# Fitting a nanobody to the helices of a PhoU domain-containing protein

A methionine lay at the heart of this site, its flexible, greasy side chain flanked along a helix by acidic residues. It belonged to our target, a PhoU domain-containing protein from Pseudomonas, and the binder was a nanobody. Every structure and outcome here came from computation, and none was checked by experiment.

The target sequence: MWMRKRRDSLVQDLYETVEDLRSLGDHLMELSLEMAQNNLPRAAQSTARMVLTVQEREILLRKHADRLSKTGNLGRRVTDHLADRAAGTSSDSRPDN

The starting nanobody, numbered sequentially rather than by an antibody scheme: EVQLVESGGRLVRTGGSLRLSCAASGFTLDVMSMGWFRQAPGKEREVVAAINGLDGSTTHASFVKGRFTISRDNAKNTVYLQMNSLKPEDTAVYYCAMVTFGGSIEDWRAFYWGQGTQVTVSS

That methionine, M29, met the binder's M32, T100 and F111. On one side of it, the target's R22 and D26 formed salt bridges with D107 and R109 of the binder's CDR3 loop. On the other, F27 of CDR1 covered a mostly nonpolar patch, while L54 of CDR2 rested on the target's L52 and E56. Each mutant was compared with the working design, the best one up to that point.

## 1. F101->T

The replacement F101->T, in CDR3, was predicted to impair binding. The phenylalanine had lain against the target's Q55, which threonine only grazed, probably because it was too short. Elsewhere, the binder's D107 gained a backbone hydrogen bond to target R22, but its F27 lost contact with target A44 and A48.

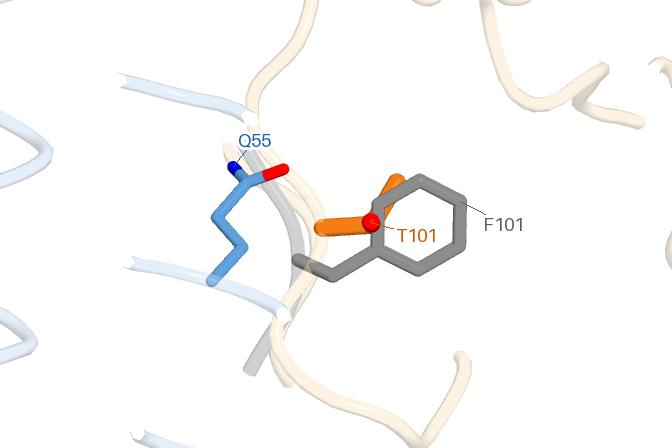
F101->T beside target Q55, with the old side chain in gray, the new one in orange and the target in blue. Here and below, any dashes link polar atoms that lie close in one sampled model; the discussion ignores those that don't recur across predictions.

## 2. R109->K

Predicted affinity was higher with R109->K, also in CDR3. Arginine had formed a salt bridge with the target's D26, but it also sat close to the target's positively charged R22. Lysine merely brushed target D26 and E30. Relief from the repulsion may have outweighed the lost bridge, since a charge feels all its neighbours. K109 entered the working design.

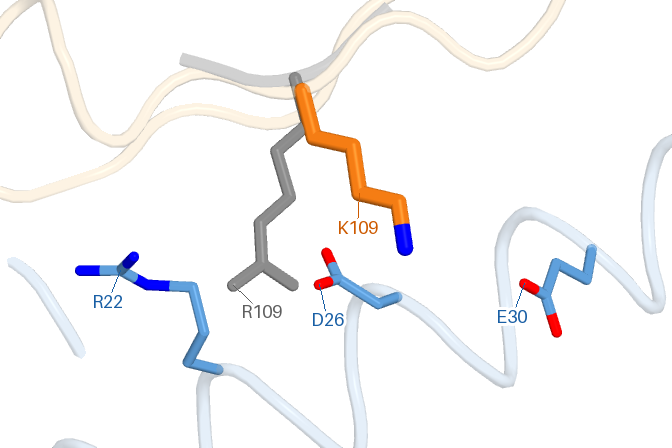
R109->K with target R22, D26 and E30.

## 3. G102->L

With G102->L in CDR3, predicted affinity was much lower. Leucine pressed against the target's R22, which glycine had hardly reached, and the binder's V2 and V31 gained contacts too. However, neighbouring F101 lost its backbone hydrogen bond to target Q55, suggesting that the loop relied on glycine's small size or flexibility.

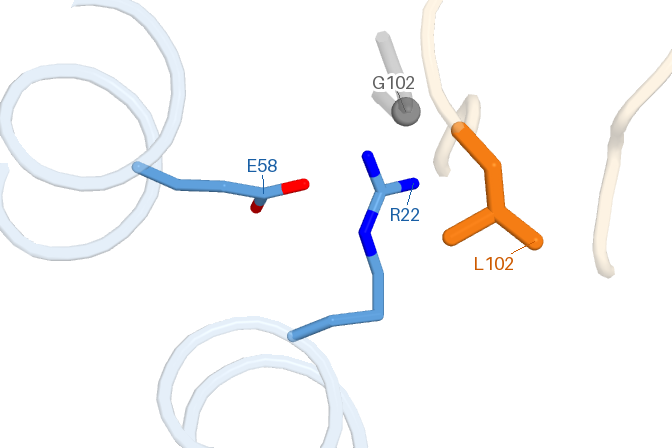
G102->L with target R22 and E58.

## 4. Y112->N

Y112->N, at the end of CDR3, was predicted to impair binding severely. Tyrosine had leaned on the target's L33, and the small, polar asparagine seemed a poor cover for that leucine. The binder's M98 picked up contact with L33, but its T28 lost a hydrogen bond to target Q45.

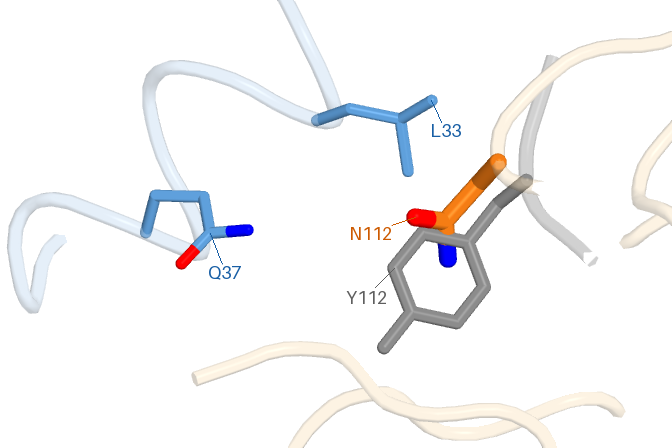
Y112->N with target L33 and Q37.

## 5. F111->L

Predicted affinity fell sharply with F111->L. This CDR3 ring had spanned the target's D26, M29 and E30, and without it the nanobody could not be placed reliably. Leucine is also hydrophobic, so the ring's breadth and flatness probably mattered.

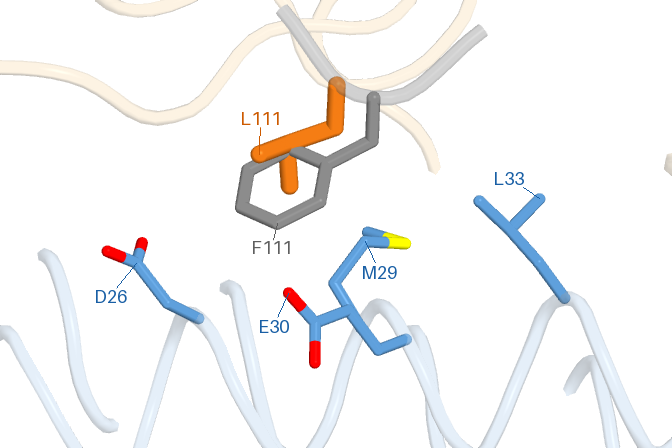
F111->L with target D26, M29, E30 and L33.

## 6. T100->D

The CDR3 mutant T100->D had far lower predicted affinity. Threonine had hydrogen-bonded to the target's D26 while nestling against M29 and Q55. With aspartate, no convincing complex emerged, plausibly because a hydrogen-bond donor had become a negative charge facing another acid.

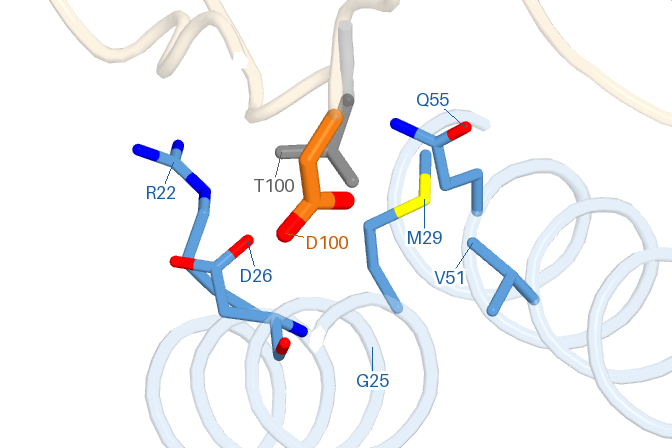
T100->D laid onto the earlier design's pose, with target R22, G25, D26, M29, V51 and Q55.

## 7. N52->V

In CDR2, N52->V was predicted to impair binding greatly. Asparagine had only skimmed the target's L52, and valine made no lasting contact. The binder's V2 gained target A36, but its F27 and L54 lost target A48 and E56, respectively. Perhaps the asparagine had helped to shape the loop.

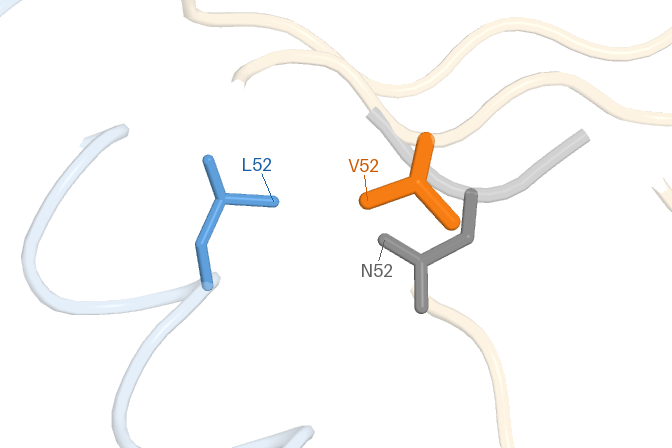
N52->V with target L52.

## 8. D107->Y

D107->Y, in CDR3, lowered predicted affinity. In the working design, aspartate scarcely reached the target's R22, whereas tyrosine made a backbone hydrogen bond to it and lay against target R62. The binder's F27 lost target S32, but the contacts did not clearly explain the result.

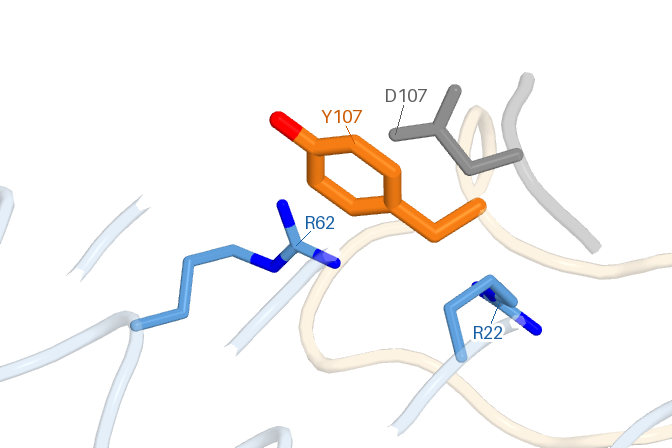
D107->Y with target R22 and R62.

## 9. Y112->L

Predicted affinity was far lower for Y112->L. Leucine kept only a glancing contact with the target's L33, and the binder's F27 lost target S32, although its V2 gained target A36. As with asparagine, a smaller side chain apparently could not fill the tyrosine's place, even a hydrophobic one.

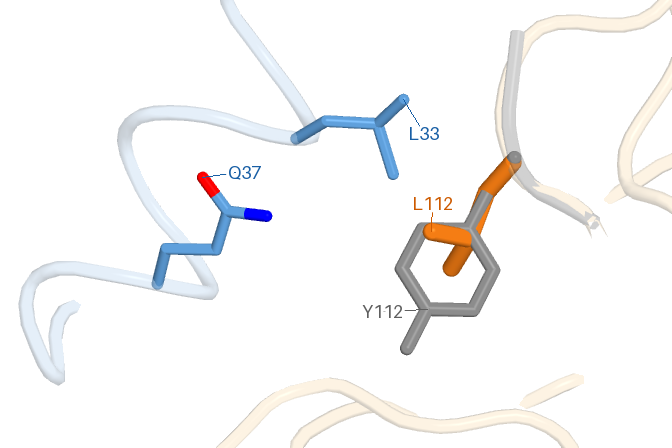
Y112->L with target L33 and Q37.

## 10. D30->Y

D30->Y, in CDR1, was predicted to impair binding heavily. Aspartate had sat at the fringe of the target's R49 and L52, and the mutant had no dependable binding pose. Lost attraction to the arginine or added bulk might have contributed, but such faint contacts left the cause open.

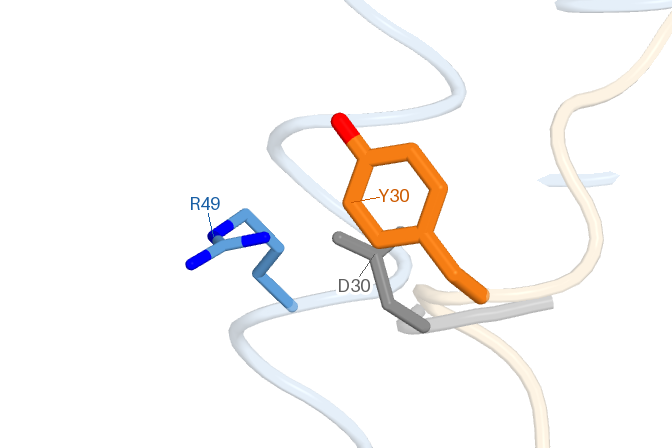
D30->Y with target R49.

## 11. Y112->F

Y112->F lowered predicted affinity, though less than asparagine or leucine had. Phenylalanine made only light contact with the target's L33 and Q37, where tyrosine had rested firmly on L33. Together, these mutants suggested that both the ring and its hydroxyl helped.

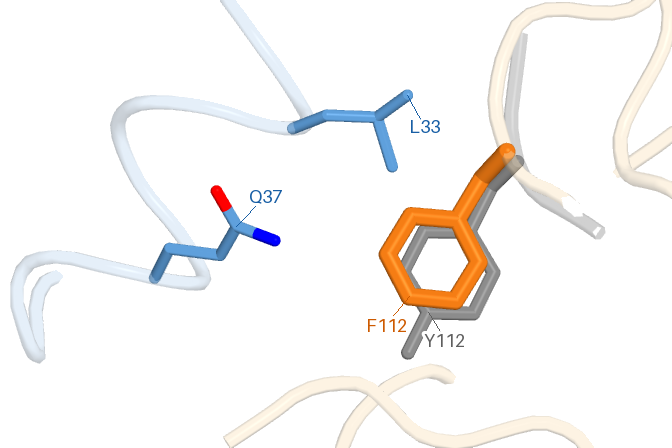
Y112->F with target L33 and Q37.

## 12. F27->S

A large drop in predicted affinity followed F27->S in CDR1. Phenylalanine had covered the target's S32, L33, A36, A44 and A48, while serine held on to nothing. The nanobody shifted, and its T28 lost the hydrogen bond to target Q45. Small residues such as alanine leave room for a large ring, which probably served as an anchor here.

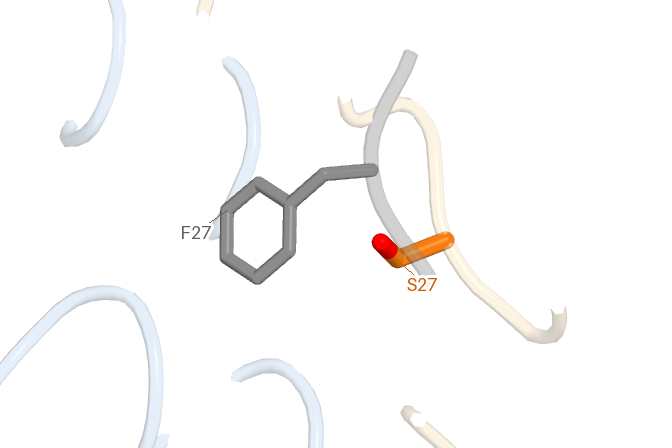
F27->S, with the old binder laid onto the new pose and no target residue near enough to draw.

## 13. L54->H

L54->H, in CDR2, was predicted to improve binding. Leucine had contacted the target's L52 and E56, and histidine kept only L52. A more polar side chain may have suited a spot near a glutamate, although no new contact accounted for the gain. H54 joined K109 in the working design.

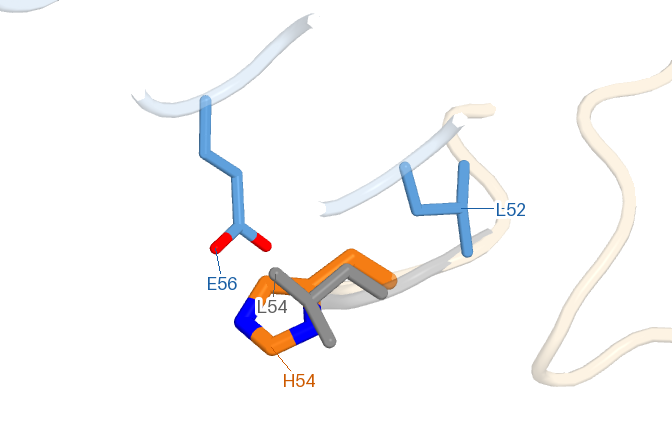
L54->H with target L52 and E56.

## 14. G26->Y

G26->Y, in CDR1, left predicted affinity essentially unchanged. Glycine had just grazed the target's Q45. Tyrosine reached target A36 and P41, and the binder's F27 gained contact with Q45. The extra contacts brought no evident benefit, so glycine stayed.

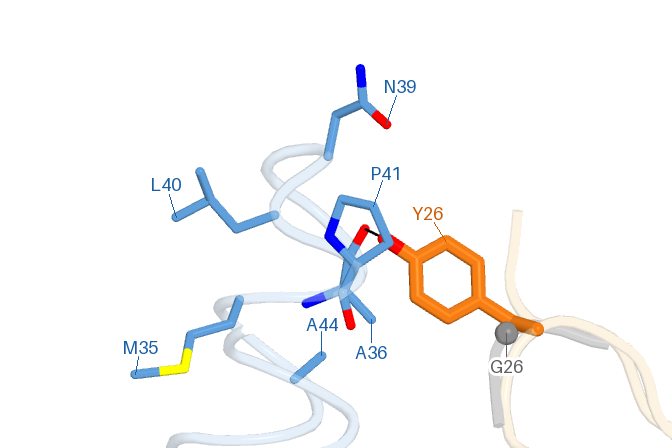
G26->Y with target M35, A36, N39, L40, P41 and A44.

## 15. G53->Y

The CDR2 replacement G53->Y made predicted affinity much lower. Glycine had lain just within reach of the target's L52, and with tyrosine no reliable pose was found. There was probably no room for a ring so near the helix.

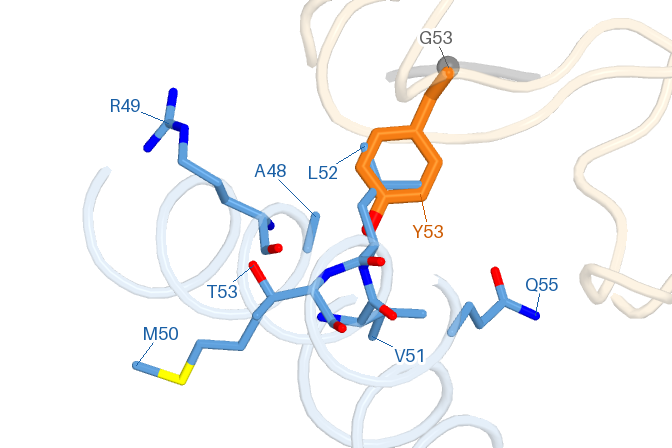
G53->Y laid onto the earlier design's pose, with target A48 through T53 and Q55.

## 16. F101->P

F101->P was predicted to impair binding drastically. The ring had rested on the target's Q55 and I59, and the mutant's placement was uncertain. Like threonine, proline removed the ring, but it also restricts the backbone and lacks an amide hydrogen, which may explain the larger penalty.

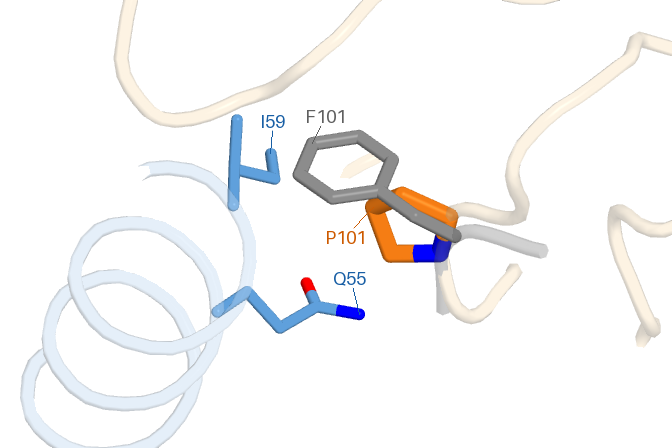
F101->P laid onto the earlier design's pose, with target Q55 and I59.

## 17. V31->I

With V31->I in CDR1, predicted affinity was far lower. Valine had fitted against the target's Q45, A48 and R49, and isoleucine kept only Q45. The binder's F27 also lost target L33, and its T28 lost the hydrogen bond to Q45. One extra carbon was apparently enough to unsettle a snug loop.

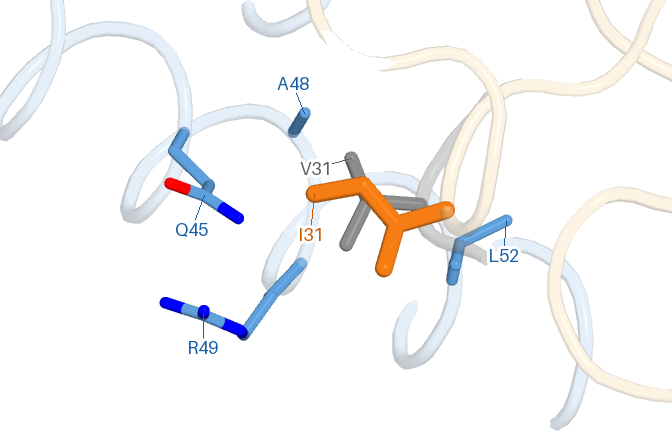
V31->I with target Q45, A48, R49 and L52.

## What this target wanted

The best design carried R109->K and L54->H. Its predicted affinity was far higher than that of the start, and its interface was modelled with moderate confidence.

The final sequence: EVQLVESGGRLVRTGGSLRLSCAASGFTLDVMSMGWFRQAPGKEREVVAAINGHDGSTTHASFVKGRFTISRDNAKNTVYLQMNSLKPEDTAVYYCAMVTFGGSIEDWKAFYWGQGTQVTVSS

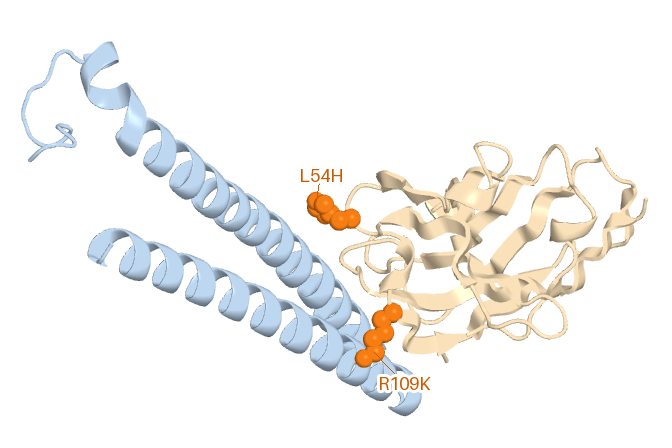
The final complex, with the target in pale blue, the binder in pale orange and the side chains changed from the start as orange spheres.

The predictions favored aromatic binder side chains laid against the helices: F27 on the target's alanine-rich patch, F111 over M29, F101 against Q55 and I59, and Y112, hydroxyl included, on L33. Among these they favored small, closely fitting binder residues, with valine at 31 and threonines at 28 and 100 hydrogen-bonding to target Q45 and D26. At the edges, they preferred lysine to arginine at binder position 109, and histidine to leucine at 54.

They argued against shrinking those rings, putting an acid opposite target D26, adding bulk at the binder's V31, G53 or G102, or trading its lightly engaged D30, N52 and D107 for more hydrophobic residues. Extra contacts alone did not raise predicted affinity, and the favored replacements left the aromatic anchors in place.